Designing an antibody against a stress-response A/B barrel protein

How can an antibody cover a greasy patch of helix while satisfying the amides, charges and exposed backbone around it? That is the problem posed by this site on a stress-response A/B barrel domain-containing protein from Actinomycetes. All structures and binding outcomes here are computed predictions, with no measurements behind them.

Target sequence: MSVLHNVLIRWAPETPAAHRDRARGIARGLAQRIVGIEWLVEGPSVSPEGLEDGFDYALSMSFTDEAARDNYLPHPAHQELVALFADGAIEKVVVYDLVA

Starting antibody Fv: VH: EVQLVQSGAEVKKPGSSVKVSCKASGGTSGYYVISWVRQAPGQGLEWMGGIFNIGGPTNYAQKFQGRVTITADESTSTAYMELSSLRSEDTAVYYCARGDVFDSRKISWGQGTLVTVSS VL: NFMLTQPHSVSESPGKTVTISCTRSSGGDDFFGVYWYQQRPGSAPTTVIYRGSKRKSGVPDRFSGSIDSSSNSASLTISGLKTEDEADYYCQSYDPDTYTIVFGGGTKLTVL

This is the structural model for those sequences.
């Protein structure tokens, strides 16, 4: 059973654009570095509804199963991304995983 | 709010090692960093290194690279800092501090552990 | 790979305003994520300001923080000074290139 891993980020307003771009670059590379990711998409909202509640970045990916998702969490490539969210770079995160 | 309780004061001889513990209670799951910060008598705060709770990556200040080891035991919610080859100038209060990666409001400090290095 | 410089001491009278500076030695227009800690004698540090300007819960609104990225400078301002504000104050930032935490040298505030 595939696991869909959805992450919504609200950047802290003071986080520089270059810092955000660096994080996005790492995010785009995760599927090539981590076994078990079936697909990955990232980017800003394109919703016309205006219901983002200030969340301005999403990262979504599909894992082959729960074990692949579990192995992703401690993976060094993922930890590089987590390090760029640390220390006040983001205001809020929502993580929502579901079985597909 | 997470409470951090550190192990008690220690007296050590030069050349030995010390291992200080930092136990978290009242906390929830999530991503966080445990940092170790020391303060010599009359001096400022000095970051030694830190560890992420998931995956366990560590980063150390250059000054302490090779002498400090930071570890964590998830099953006991306890982090450790071990400093080897102790010298008299390592006499300090050693603090642990825990910061939530995704919520910068959630920062907690331990009470500090005095390590005295004397012959 | 930078240092944070604070004045060694500042003093001011009760009821007045003091500003403590924190200057980053190098970097571009990317100074952010500055924290301010208060430490009274014999006690662990406590957080006063996070993310440059946000007050920690329970901190009086006479404490304020700001960052001027173009000058590599952050400031802690305390208005309406009280004798209980007498403490050491530290700024702290994060170096995303090395994933390390940097503290300023600390400032002793005396309320005369």

Numbering is sequential along each chain. Antibody residues are marked heavy-chain or light-chain; all others are the target's. Each variant is built from, and compared with, the incumbent, the best design so far.

1. Problem: Light-chain Y94 hydrogen-bonds to the backbone of target A83 and rests against D87. What is the predicted binding outcome of light-chain Y94M? Solution: A reduction, so the starting design stays. The variant cannot be placed reliably, leaving its contacts unknown. Losing the aromatic ring and its hydroxyl is a plausible cause.

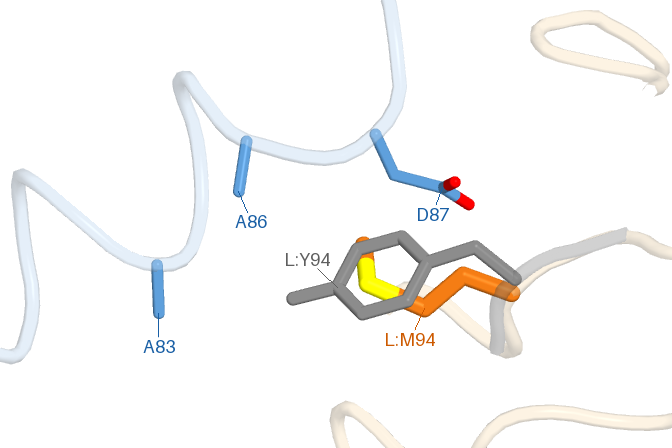
Light-chain Y94M, with the old side chain gray, the new one orange, and target A83, A86 and D87 blue. In every panel, a dashed line is a polar contact in that particular model; the text goes by what most predictions agree on, which may be fewer bonds.

2. Problem: Heavy-chain Y31 hydrogen-bonds to H78 and touches both it and V82; heavy-chain F52 touches A83. Claim: heavy-chain Y31R/F52L and the incumbent are predicted to bind about equally. True or false? Solution: False; the variant is predicted to bind worse. Arginine keeps V82 and hydrogen-bonds to Q79, which leucine also meets. Removing two rings may cover the helix less well, though neither edit is isolated.

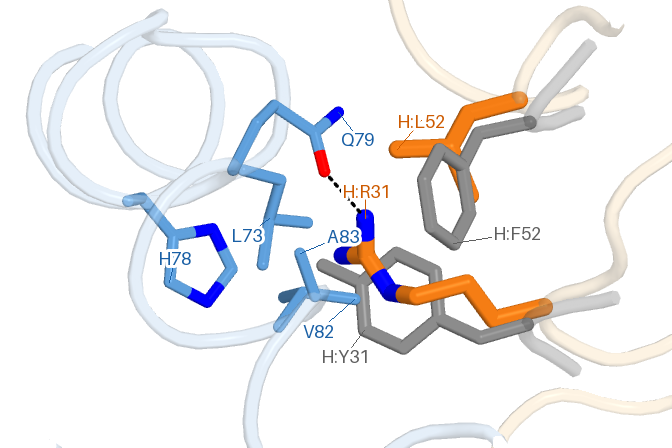
Heavy-chain Y31R/F52L beside target H78, Q79, V82 and A83.

3. Problem: Heavy-chain I54 touches L73 and P74, and its backbone hydrogen-bonds to Q79; light-chain Y99 lies against A83. Categorise the prediction for heavy-chain I54F/light-chain Y99R: affinity-enhancing, affinity-reducing or affinity-neutral? Solution: Affinity-enhancing in the model, and both edits carry forward. Phenylalanine keeps L73 and arginine keeps A83, while heavy-chain F52 gains V82 and light-chain P96 gains L84. The pair may seat the antibody better on the hydrophobic helix face.

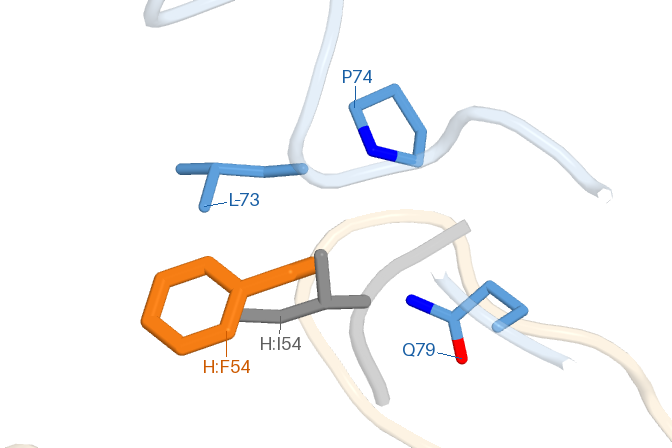
Heavy-chain I54F beside target L73, P74 and Q79.

4. Problem: Heavy-chain F54 rests on L73, and light-chain G33 grazes D87. What does heavy-chain F54Y/light-chain G33P do to predicted binding? Solution: It reduces it. Tyrosine shifts to P74 and proline meets D87. Light-chain F31 gains P16 and H19, but light-chain F32 loses T15 and P16, and heavy-chain V101 loses F85. Proline may reshape its loop, or the added hydroxyl may suit its nonpolar surroundings poorly.

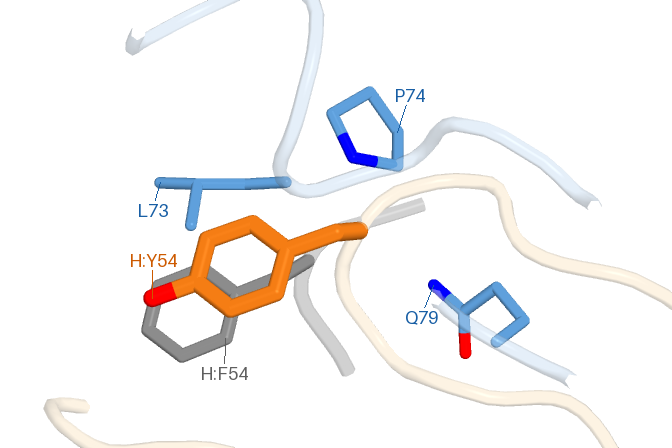
Heavy-chain F54Y beside target L73, P74 and Q79.

5. Problem: Heavy-chain F54 touches L73; light-chain P96 touches H19 and L84. Claim: heavy-chain F54I/light-chain P96T matches the incumbent in modelled binding. True or false? Solution: False; modelled binding is worse. Both replacements keep those partners, and threonine adds a hydrogen bond to R22, but heavy-chain F52 loses V82. Aromatic bulk or proline's rigidity may matter more than the added bond.

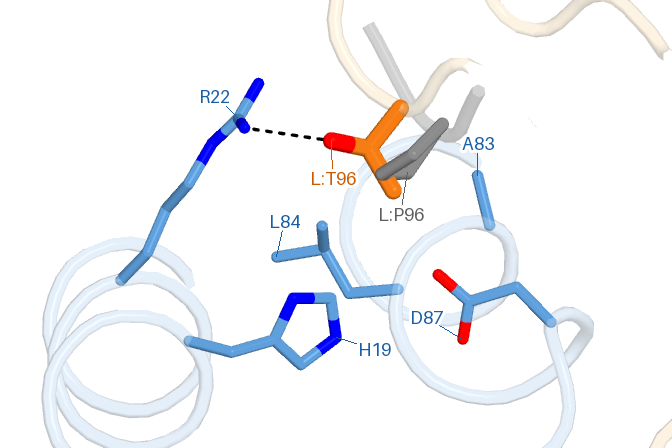
Light-chain P96T beside target H19, R22 and L84.

6. Problem: Heavy-chain F52, in CDR-H2, lies against V82. Is heavy-chain F52Q predicted to be affinity-enhancing, affinity-reducing or affinity-neutral? Solution: Strongly affinity-enhancing in the model, and it becomes the incumbent. Glutamine hydrogen-bonds to Q79. Heavy-chain F102 takes up V82, and heavy-chain V101 trades its F85 contact for a backbone-to-backbone hydrogen bond with D87. Pairing two amides probably satisfies Q79 while letting CDR-H3 settle.

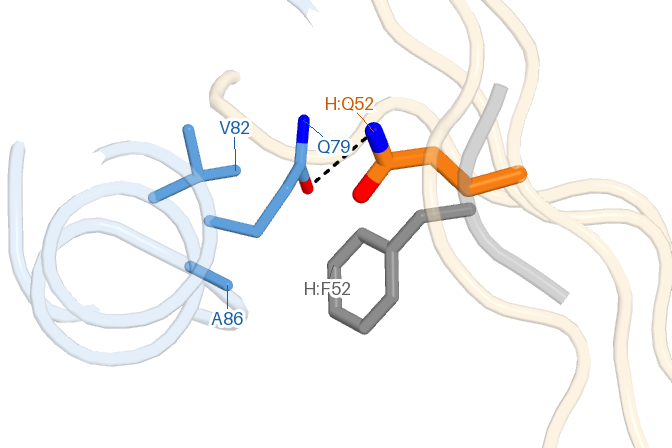
Heavy-chain F52Q beside target Q79, V82 and A86.

7. Problem: Heavy-chain P57 leans on Q79, and light-chain Y94 now covers A86 and D87. What is the computed binding outcome of heavy-chain P57T/light-chain Y94A? Solution: A large reduction. Threonine hardly reaches Q79, alanine retains only D87, and heavy-chain V101 loses its backbone bond to D87. Shrinking the tyrosine likely leaves a gap, although losing proline may also contribute.

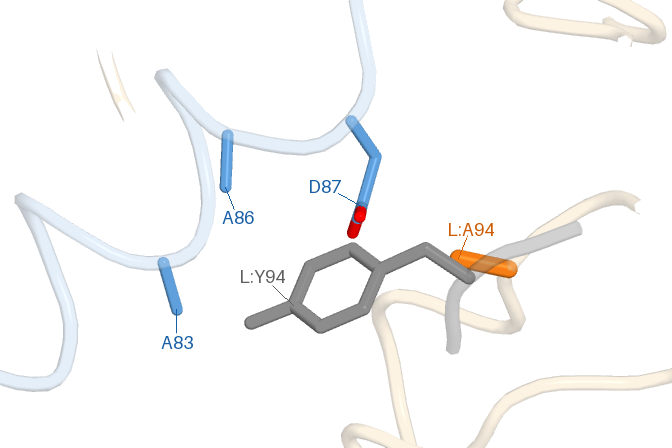
Light-chain Y94A beside target A83, A86 and D87.

8. Problem: Light-chain D30, in CDR-L1, only brushes P16. Claim: light-chain D30F and the incumbent are expected to bind about equally. True or false? Solution: False; expected binding is far worse. Phenylalanine finds no lasting partner, light-chain F32 loses T15 and P16, and light-chain R51 loses A12. Aspartate, comfortable in water, may support the loop shape that positions its neighbours.

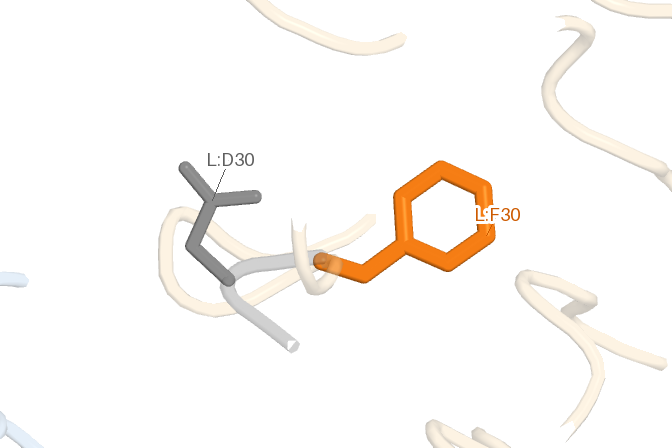
Light-chain D30F, with the old binder laid onto the new pose and no target residue near enough to draw.

9. Problem: Light-chain R99 lies along Q79 and A83. Where does the prediction place light-chain R99L: affinity-enhancing, affinity-reducing or affinity-neutral? Solution: Strongly affinity-reducing in the model. Leucine only skims A83, suggesting that this shorter, branched side chain cannot span the distance from CDR-L3 to the helix.

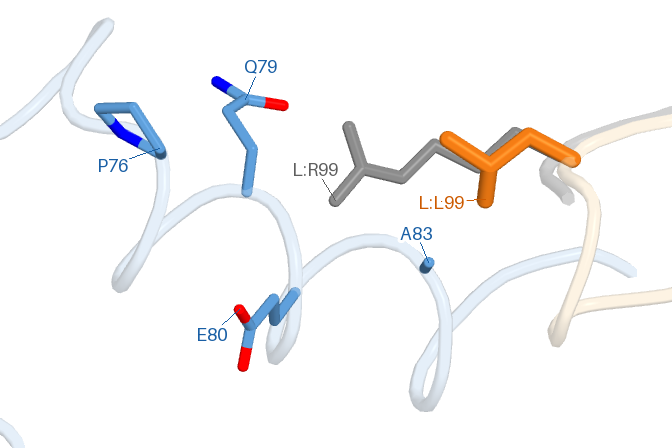
Light-chain R99L beside target P76, Q79, E80 and A83.

10. Problem: Light-chain D30 brushes P16; light-chain R51 touches A12, E14 and G88 and forms salt bridges with E14 and E91. How does light-chain D30P/R51Y affect predicted binding? Solution: It falls sharply. Proline rests on P16, while tyrosine spreads onto D87 and A89 and hydrogen-bonds to T15 and the G88 backbone. Light-chain D29 even pairs with R22. These gains probably cannot replace the bridges to both glutamates, though removing the aspartate may also hurt.

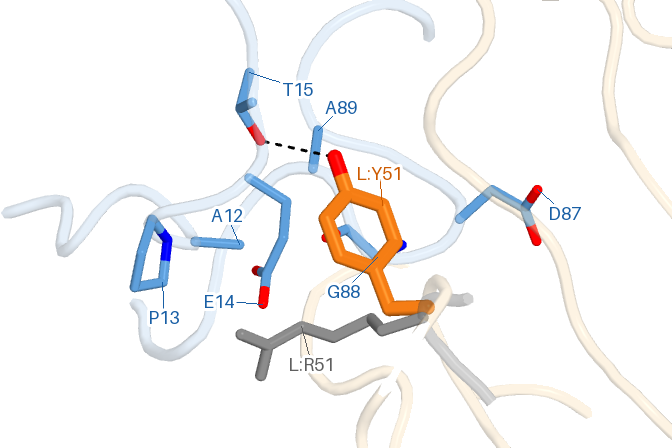
Light-chain R51Y beside target A12, E14, T15, D87, G88 and A89.

11. Problem: Heavy-chain V101 touches A86 and bonds backbone-to-backbone with D87. Claim: heavy-chain V101W leaves computed binding about equal. True or false? Solution: False; computed binding is far worse. Tryptophan keeps both interactions, contacts V82 and hydrogen-bonds to its backbone. Further hydrogen bonds form elsewhere, yet heavy-chain F102 loses V82. The contacts explain so large a drop poorly; crowding by the indole is one possibility.

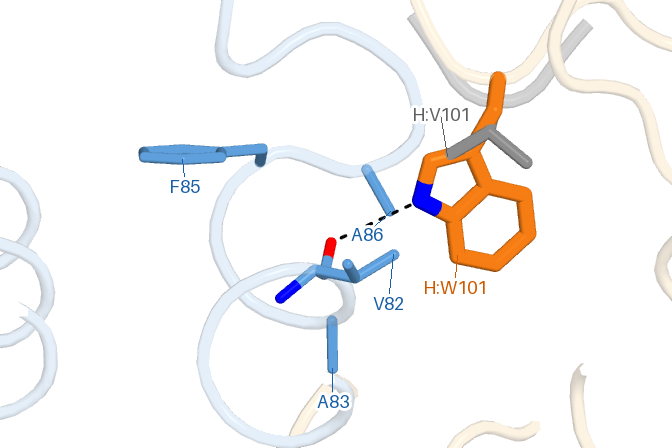
Heavy-chain V101W beside target V82, A83, F85 and A86.

12. Problem: Heavy-chain G99 has no persistent target partner, and light-chain Y35 grazes D87. Categorise the prediction for heavy-chain G99K/light-chain Y35N: affinity-enhancing, affinity-reducing or affinity-neutral? Solution: Affinity-enhancing in the model; both edits join the incumbent. Lysine forms a salt bridge with D87, while asparagine holds no stable contact. Heavy-chain S104 and light-chain R99 gain hydrogen bonds to the backbones of G88 and Q79, respectively. Charge pairing plausibly helps, perhaps with asparagine making room, but the contributions cannot be separated.

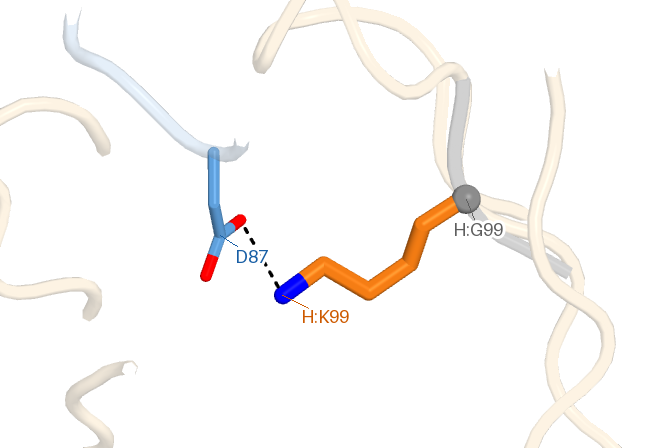
Heavy-chain G99K beside target D87.

13. Problem: Heavy-chain Q52 hydrogen-bonds to Q79, and heavy-chain K99 pairs with D87. What is the modelled binding outcome of heavy-chain Q52L/K99G? Solution: A large reduction. Leucine touches Q79 and V82, but glycine engages nothing steadily. Heavy-chain V101 and light-chain R99 lose their bonds to the target backbone, and heavy-chain F102 loses V82. Nonpolar contact apparently cannot replace these polar anchors.

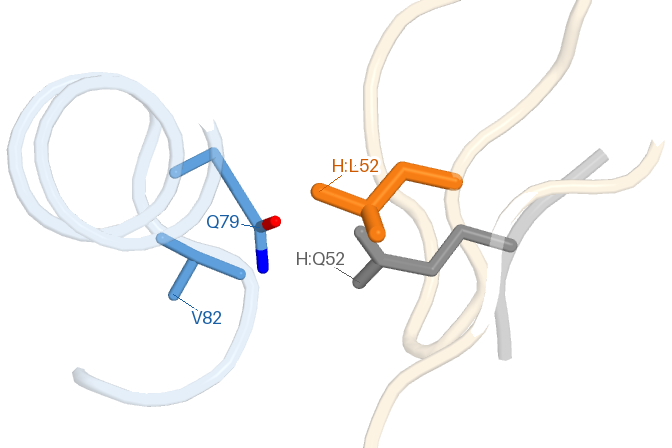
Heavy-chain Q52L beside target Q79 and V82.

14. Problem: Light-chain R99 touches A83 and hydrogen-bonds to the Q79 backbone. Claim: light-chain R99Y and the incumbent are predicted to bind about equally. True or false? Solution: True, and the incumbent keeps its arginine. Tyrosine loses the hydrogen bond but still covers A83. Given leucine's result, reaching A83 seems more important than carrying a charge.

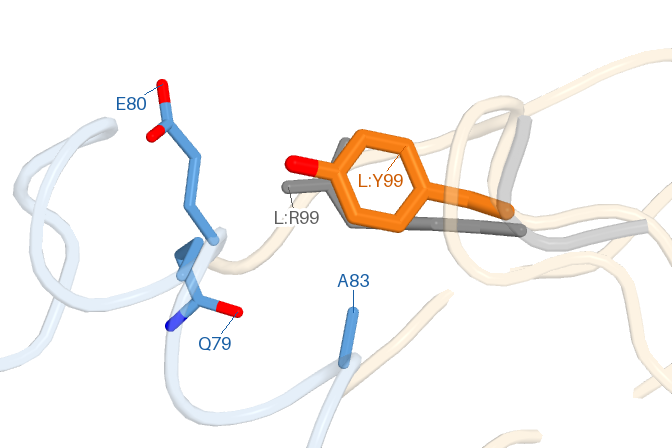
Light-chain R99Y beside target Q79, E80 and A83.

15. Problem: Heavy-chain S104 hydrogen-bonds to the G88 backbone, and light-chain D97 forms a salt bridge with R22. Is heavy-chain S104R/light-chain D97S predicted to be affinity-enhancing, affinity-reducing or affinity-neutral? Solution: Strongly affinity-reducing in the model. Arginine lies against D87 and G88 and bonds to the D87 backbone, while the new serine has no lasting partner. The lost salt bridge is a likely cost, though arginine's bulk could also matter.

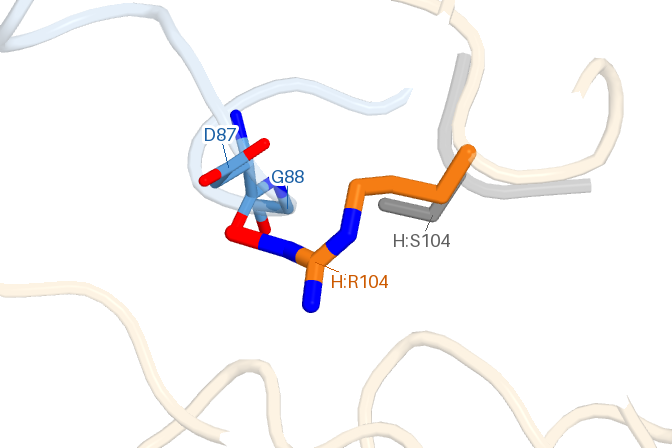
Heavy-chain S104R beside target D87 and G88.

The best design is variant 12, predicted to bind far better than the start, with a confidently modelled interface. It carries heavy-chain F52Q/I54F/G99K and light-chain Y35N/Y99R.

Final sequence: VH: EVQLVQSGAEVKKPGSSVKVSCKASGGTSGYYVISWVRQAPGQGLEWMGGIQNFGGPTNYAQKFQGRVTITADESTSTAYMELSSLRSEDTAVYYCARKDVFDSRKISWGQGTLVTVSS VL: NFMLTQPHSVSESPGKTVTISCTRSSGGDDFFGVNWYQQRPGSAPTTVIYRGSKRKSGVPDRFSGSIDSSSNSASLTISGLKTEDEADYYCQSYDPDTRTIVFGGGTKLTVL

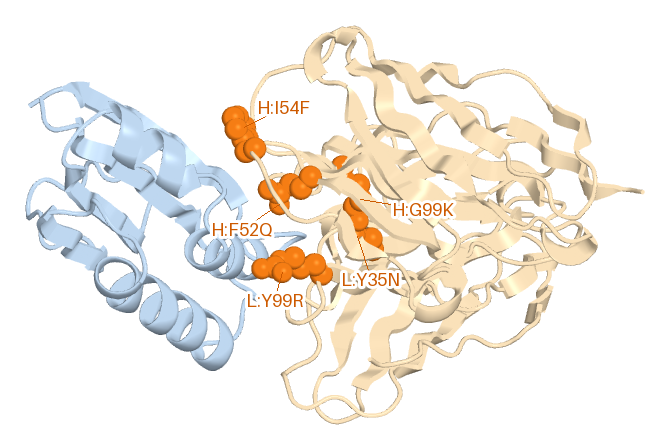
The final complex, with the target pale blue, the antibody pale orange and side chains changed from the start as orange spheres.

What, then, does this target want? The predictions favor a hydrophobic centre ringed by matched polar partners. Heavy-chain F102 covers V82, F85, I90 and V93, and light-chain F32 covers the patch around P16, though neither is varied here. Around them, the favored arrangement has an amide at heavy-chain 52 for Q79, positive charges at heavy-chain 99 for D87 and light-chain 51 for E14 and E91, and a carboxylate at light-chain 97 for R22. Support for those charges comes from paired edits.

The predictions also favor compact valine at heavy-chain 101, tyrosine at light-chain 94, and a side chain long enough to reach A83 at light-chain 99. They disfavor oversizing the centre, swapping polar anchors for greasy groups, and replacing light-chain D30 with a hydrophobic residue, however little it touches the target.